The target is an adhesin from Pseudonocardiaceae, or possibly one domain of it: MIDIDTTAARAIDELTTATGVGRQGGLRITCPDHSTDRDFELSIQPHPEVDDVVVVRDDVRVFLDPRAARALTGKVLDVRRRHAGRIHFGVYPQA

The starting binder is a nanobody, numbered sequentially along its chain: QVQLVESGGGLVQPGRSLRLSCAASGYSISYTNVAWYRQAPGKQRELVASIDFYDEINYADSVKGRFTISRDNGKNTVYLQMNSLKPEDTAVYYCNVGSGSYWGQGTQVTVSS

The two are predicted to dock like this:
Amino acid sequence: MIDIDTTAARAIDELTTATGVGRQGGLRITCPDHSTDRDFELSIQPHPEVDDVVVVRDDVRVFLDPRAARALTGKVLDVRRRHAGRIHFGVYPQA
Amino acid sequence: QVQLVESGGGLVQPGRSLRLSCAASGYSISYTNVAWYRQAPGKQRELVASIDFYDEINYADSVKGRFTISRDNGKNTVYLQMNSLKPEDTAVYYCNVGSGSYWGQGTQVTVSS
Repeated sequence: MIDIDTTAARAIDELTTATGVGRQGGLRITCPDHSTDRDFELSIQPHPEVDDVVVVRDDVRVFLDPRAARALTGKVLDVRRRHAGRIHFGVYPQA
Repeated sequence: QVQLVESGGGLVQPGRSLRLSCAASGYSISYTNVAWYRQAPGKQRELVASIDFYDEINYADSVKGRFTISRDNGKNTVYLQMNSLKPEDTAVYYCNVGSGSYWGQGTQVTVSS
């Protein structure tokens, strides 16, 4: 299962608060059908979709469609950088 | 509950402009994928324009330079400005939010001389 770094968890909390999606909301990560295992789409949503895997860390939620859940097993979600107030996420191997 | 309400479609002559709107409620359009798709009779639905989580914009080649997608986070609304309309732009246009999670009911655009 994906691990969520503390910095990424804080960033997700900031985004869910800023968008007002509520306590059940989170960051959704999907792997589109026509893309490779390395092209992920992100969204902040008020709830998971049917069949999403839900990962909880420090009261924040990450929702993964089944393809993303498989592709991100053994990975860590982290913040790659902050630029001009934008948060950029990255996915890295566990150490 | 999530609702997407599309408007701005209609019948226009070639060379004219239309502006489509997609007002969202119950779902923030910030920090998500937003897109316009279209489907002409007898054809597959195709992507027209999109804005992703990081505000990167993509257009179909057939509309580049003529159409502009934008979003107004304060009004929670996505727009498609369509200039220099052609008969081949005739289609039902659909708003899409959340990487395929939510769809509007569509608005008809007809370009006919």

The site centers on the target's strand from Glu41 to Gln45, flanked by helix residues Leu15 and Thr19 and another strand carrying Arg86, His88 and Phe89. The binder's CDR1 lies against the central strand and helix, CDR2 reaches toward Phe89, and CDR3 hydrogen-bonds to the target's Glu41, His47 and Glu49. All structures and binding effects here are computed, not measured. Each mutant builds on the running best, initially the starting binder.

T32L/G98R has a predicted consequence for complex formation: a large loss. The binder's Thr32 rests against the target's Ser43, while its Gly98 only grazes the site. Both replacements are bulkier and might crowd the strand, but no reliable pose emerges to confirm that.

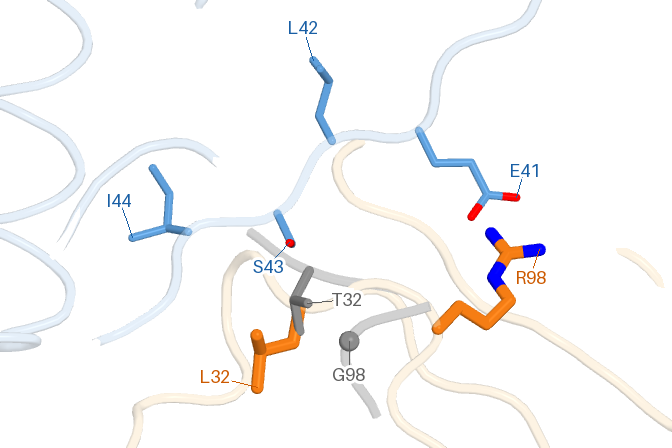
G98R and T32L overlaid on the earlier pose near target residues Glu41 to Ile44, with old side chains gray, new ones orange and the target blue. Each close-up shows one of several predicted models, with close polar atoms joined by dashes; a bond that most other predictions lack is treated as absent in the text.

Versus the running best, Y27F/N33D is predicted to bind far worse, with no dependable pose. In CDR1, Tyr27 loses a hydroxyl beside the target's Gln45 and Pro46. Asn33, which hydrogen-bonds to the target's Glu41, becomes an acid that could repel it.

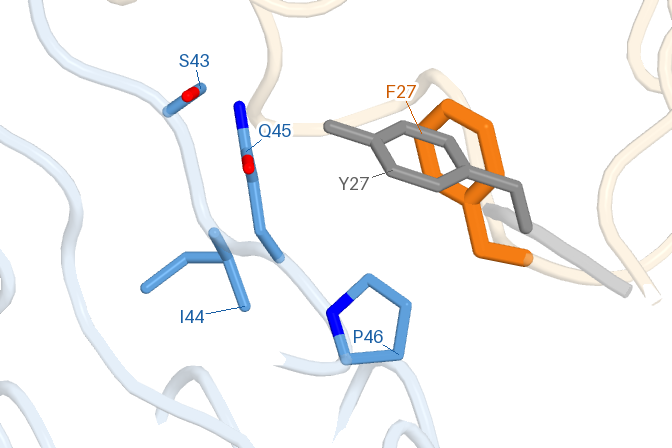
Y27F beside the target's Ile44, Gln45 and Pro46.

D52N/E56N is worth a look, because it improves predicted binding. Neither CDR2 position touches the target consistently before or after, though the binder's Ser99 gains packing against the target's Glu41. Shedding negative charge may ease the approach to that acid. This becomes the running best.

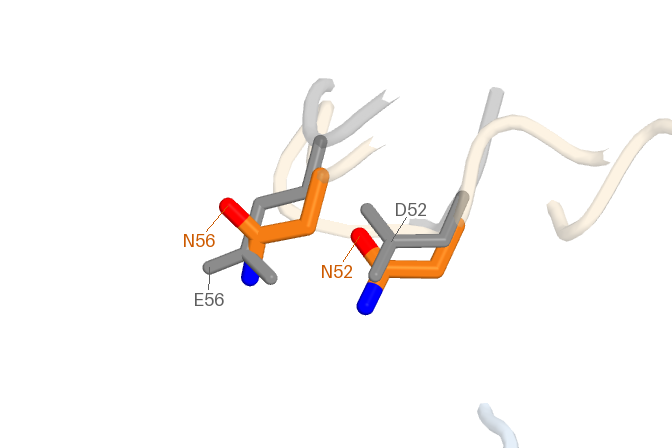
D52N and E56N, with no target residue close enough to draw.

For Y27H/Y31F, the computed consequence is a loss. In the running best, Tyr27 packs on the target's Ile44 and hydrogen-bonds to its backbone; the shorter histidine keeps only Gln45 and Pro46. Phe31 preserves tyrosine's contacts with the target's Leu15, Thr19 and Ile44, so position 27 is the likelier cause, although hydrogen bonds also shift elsewhere.

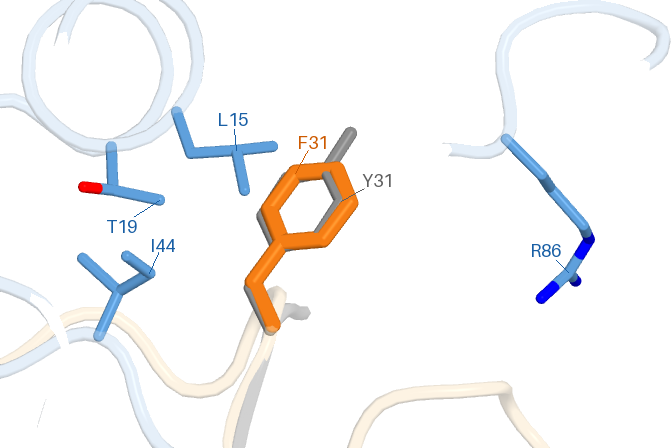
Y31F among the target's Leu15, Thr19 and Ile44.

Against the running best, N33S/G98L/Y102T is predicted to bind far better. Asn33 by now only brushes the target, whereas the smaller serine hydrogen-bonds to the target's Leu42 backbone and, through its own backbone, to Ser43. Leu98 packs on the target's Glu41 and bonds through its backbone to Arg28. Thr102 gives up tyrosine's packing along the target's Gln45 to His47.

CDR1 resettles too: Tyr27 trades its Ile44 bond and Gln45 contact for the target's Val21, while Ser28 and Thr32 bond to the backbones of the target's Thr19 and Ile44. A closer fit along the strand may explain the gain, and all three mutations carry forward.

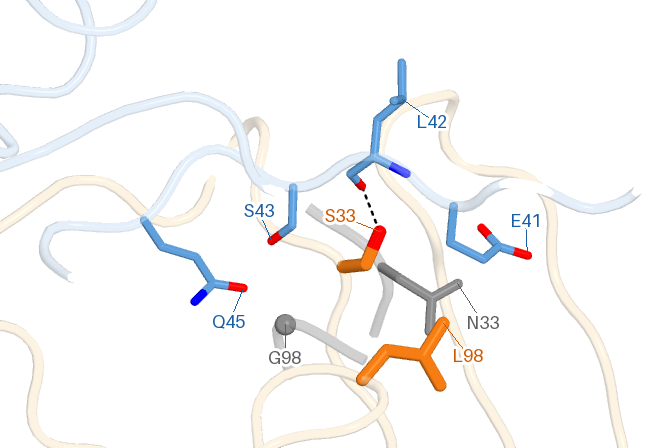
N33S and G98L near the target's Glu41, Leu42, Ser43 and Gln45.

S28R/Y54F/V97N merits a look, as it impairs predicted binding. Arg28 keeps serine's hold on the target's Thr19, and Asn97 swaps packing on the target's Glu49 for a hydrogen bond. Phe54 lacks the hydroxyl to bond with the target's Phe89 backbone, though its own backbone bonds to Arg86. The binder's Tyr31 and Phe53 also lose some packing, so the cost may be shared.

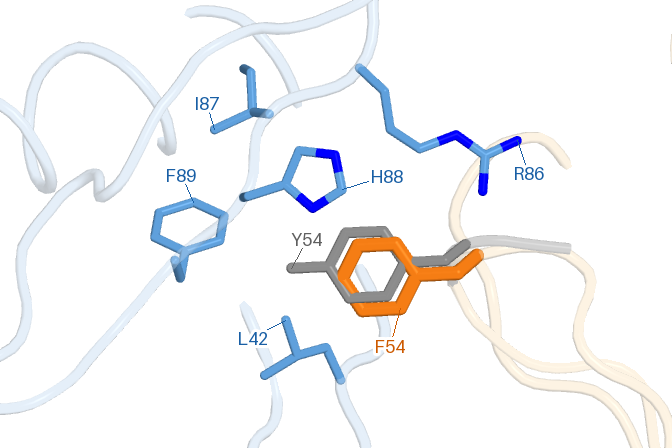
Y54F near the target's Leu42, Arg86, His88 and Phe89.

Y27W/Y31F has a predicted effect on complex formation: a gain. The contacts stay the same, with Trp27 on the target's Val21 and Pro46, and Phe31 on its Leu15, Thr19 and Ile44. A broader ring at 27 and a less polar one at 31 may suit these largely hydrophobic surfaces. This is the new running best.

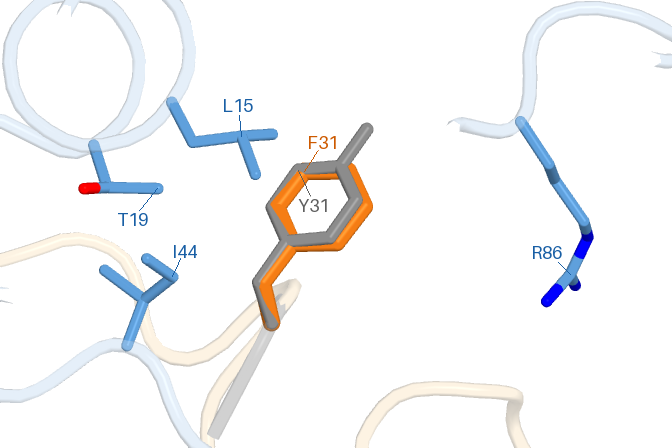
Y31F against the target's Leu15, Thr19 and Ile44.

Compared with the running best, G26A/G100A is expected to bind worse. These binder positions only skim the target, near Gly20 and Glu49 respectively, and the contacts offer little explanation. The loops may need glycine's backbone freedom.

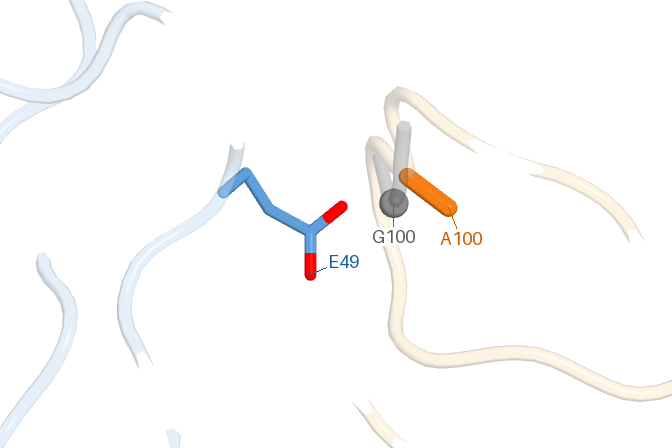
G100A beside the target's Glu49.

S33T/S101R deserves a look, because it sharply reduces predicted binding. The binder's Ser101 hydrogen-bonds to the target's Glu49 and Val50; arginine holds neither, despite a charge that should complement glutamate. Thr33 keeps the bond to the target's Leu42 but loses Ser43. Both spots may be too snug for larger side chains.

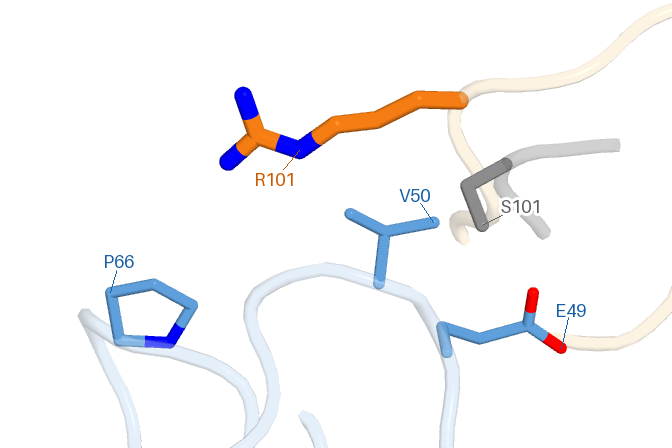
S101R near the target's Glu49 and Val50.

With F31S/L98I, the modelled consequence is a large loss. The binder adopts a different pose, with Ser31 at the target's Arg82 and Ile98 on its Gly90 to Tyr92. Removing the ring from the Leu15, Thr19 and Ile44 patch plausibly unseats CDR1, though isoleucine's branching could contribute.

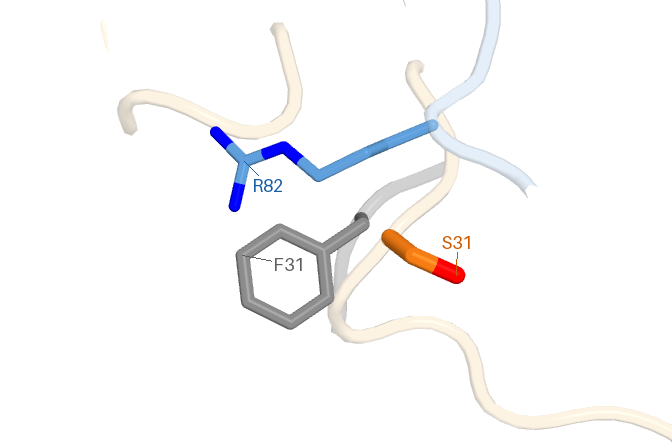
F31S near the target's Arg82, with the old binder overlaid on the new pose.

Versus the running best, W27I/S28T/F53Q is predicted to bind far worse, and its placement is uncertain. CDR1 loses its broad ring and gains a branched residue beside the target's Thr19. In CDR2, polar glutamine replaces a phenylalanine nestled among the target's Leu15, Leu42, Ile44 and Phe89, probably a poor match.

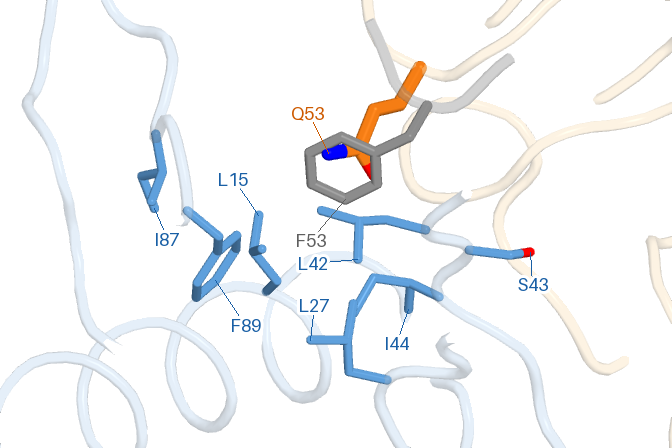
F53Q overlaid on the earlier pose among the target's Leu15, Leu42, Ile44 and Phe89.

W27G/Y54D is worth examining, because it greatly weakens predicted binding. No convincing pose remains. Glycine has no side chain to cover the target's Val21 and Pro46, and aspartate is unlikely to replace Tyr54's packing on the target's Leu42 and His88.

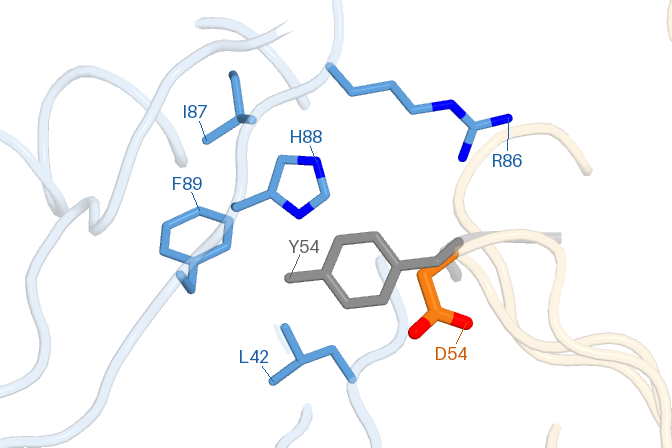
Y54D overlaid on the earlier pose near the target's Leu42, His88 and Phe89.

For W27Y/S101F, the computed result is a large loss, without a trustworthy pose. Tyrosine served at binder position 27 in earlier designs, so suspicion falls on Phe101, which puts a bulky, nonpolar ring where serine bonds to the target's Glu49 and Val50.

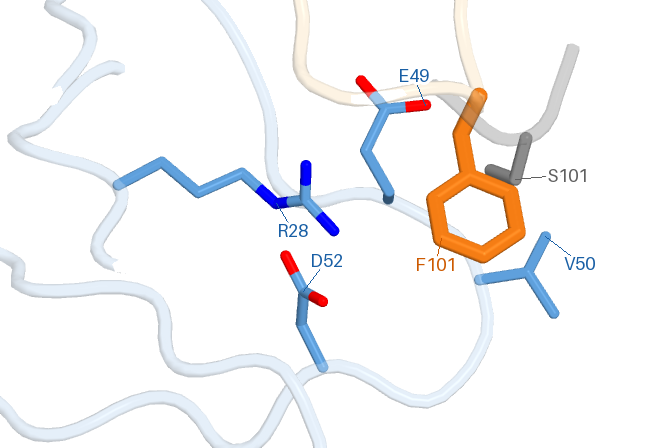
S101F overlaid on the earlier pose near the target's Glu49 and Val50.

Relative to the running best, N52S/L98G is predicted to bind far worse. Asn52 by this stage hydrogen-bonds to the target's Glu41, and the shorter serine loses that contact. Gly98 keeps the backbone bond to the target's Arg28 but cannot pack on Glu41. Both holds on that glutamate go, as do the binder's Val97 packing and its Ser33 bond to the target's Leu42.

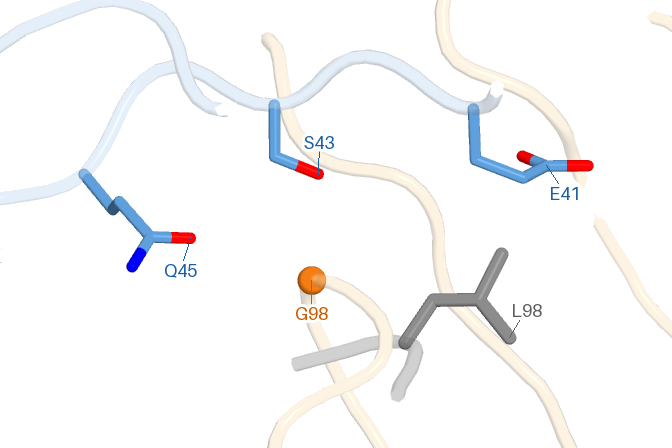
L98G near the target's Glu41, Ser43 and Gln45.

F31T/S33L/F53L is worth a look, since it severely impairs predicted binding and leaves the pose unresolved. The binder loses both rings that meet the target's Leu15 and Ile44, while leucine replaces Ser33's hydroxyl with bulk against the strand. Any of these could be responsible.

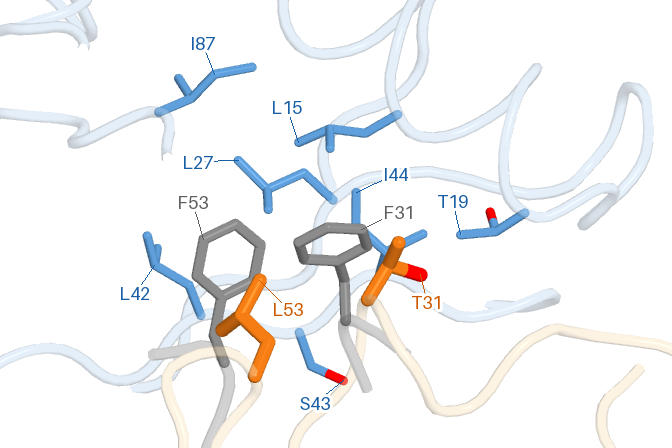
F53L and F31T overlaid on the earlier pose around the target's Leu15, Thr19, Leu42 and Ile44.

Y54F/S101I has a predicted consequence for the complex: a large loss, with no credible pose. Each mutation removes a binder hydroxyl, one by the target's Phe89 backbone and the other by its Glu49 and Val50. Nonpolar replacements may leave those partners unsatisfied.

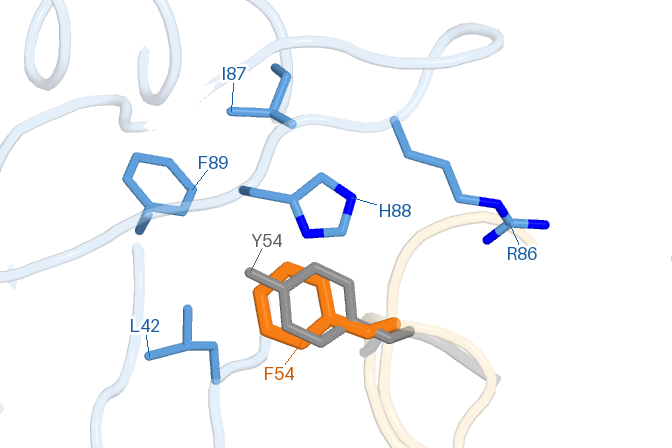
Y54F beside the target's Leu42, His88 and Phe89.

Against the running best, F31Y/L98G is expected to bind worse. Tyr31 retains phenylalanine's contacts, but Gly98 lets go of the target. The binder's Ser33 and Ser99 also lose bonds to the target's Leu42 and Arg28, suggesting that Leu98 helps seat the surrounding loops.

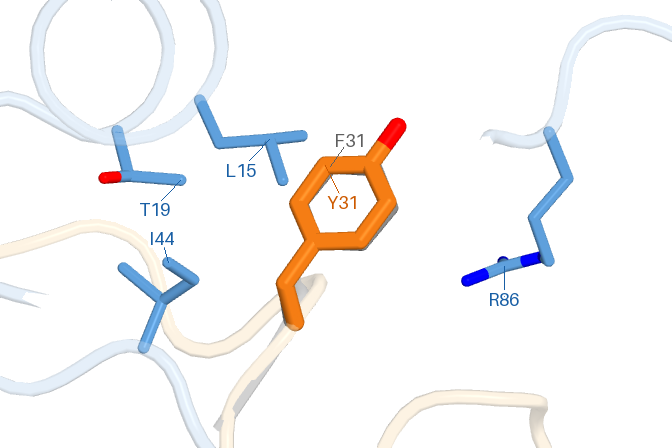
F31Y among the target's Leu15, Thr19 and Ile44.

S33A/F53P merits attention, because it sharply lowers predicted binding, and no clear pose survives. Alanine is small but cannot make serine's side-chain bond to the target's Leu42 backbone. Proline removes the ring from the target's hydrophobic patch and may distort CDR2.

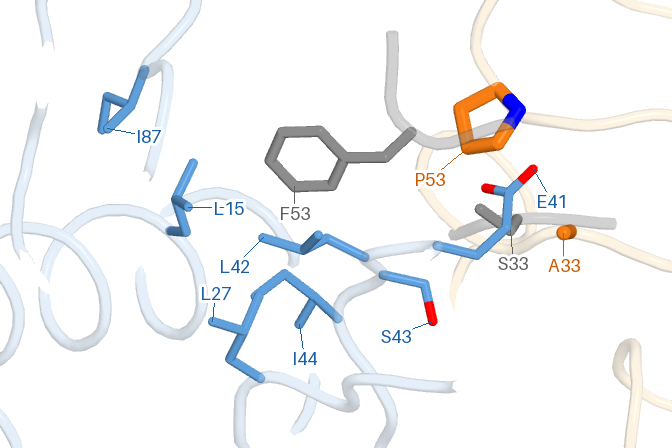
F53P and S33A overlaid on the earlier pose near the target's Leu15, Leu42, Ser43 and Ile44.

The overall best carries Y27W/Y31F/N33S/D52N/E56N/G98L/Y102T. It has a confidently modelled interface and is predicted to bind far better than the start: QVQLVESGGGLVQPGRSLRLSCAASGWSISFTSVAWYRQAPGKQRELVASINFYDNINYADSVKGRFTISRDNGKNTVYLQMNSLKPEDTAVYYCNVLSGSTWGQGTQVTVSS

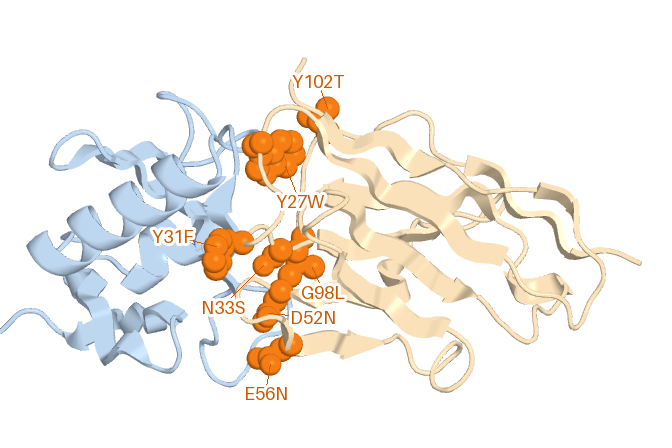
The final complex, with the target pale blue, the binder pale orange and the mutated side chains as orange spheres.

Every mutant combines mutations, so individual preferences are inferences. The predictions favor aromatic binder residues on the target's hydrophobic surfaces: Trp27 on Val21 and Pro46, Phe31 on Leu15, Thr19 and Ile44, and Phe53 on Leu15, Leu42, Ile44 and Phe89. Tyr54 adds both packing and a hydroxyl for the target's Phe89 backbone.

They also favor small hydroxyl side chains where the binder meets target backbone, with Thr32 and Ser33 along the central strand and Ser101 at Glu49 and Val50. The target's Glu41 appears best served by a neutral Asn52 and the packing of Leu98, while the binder's Asp55, never varied, pairs with the target's Arg86.

The predictions argue against acids near the target's Glu41, bulk at binder positions 33 and 101, shrinking the aromatic anchors or Leu98, and replacing Gly26 and Gly100 together.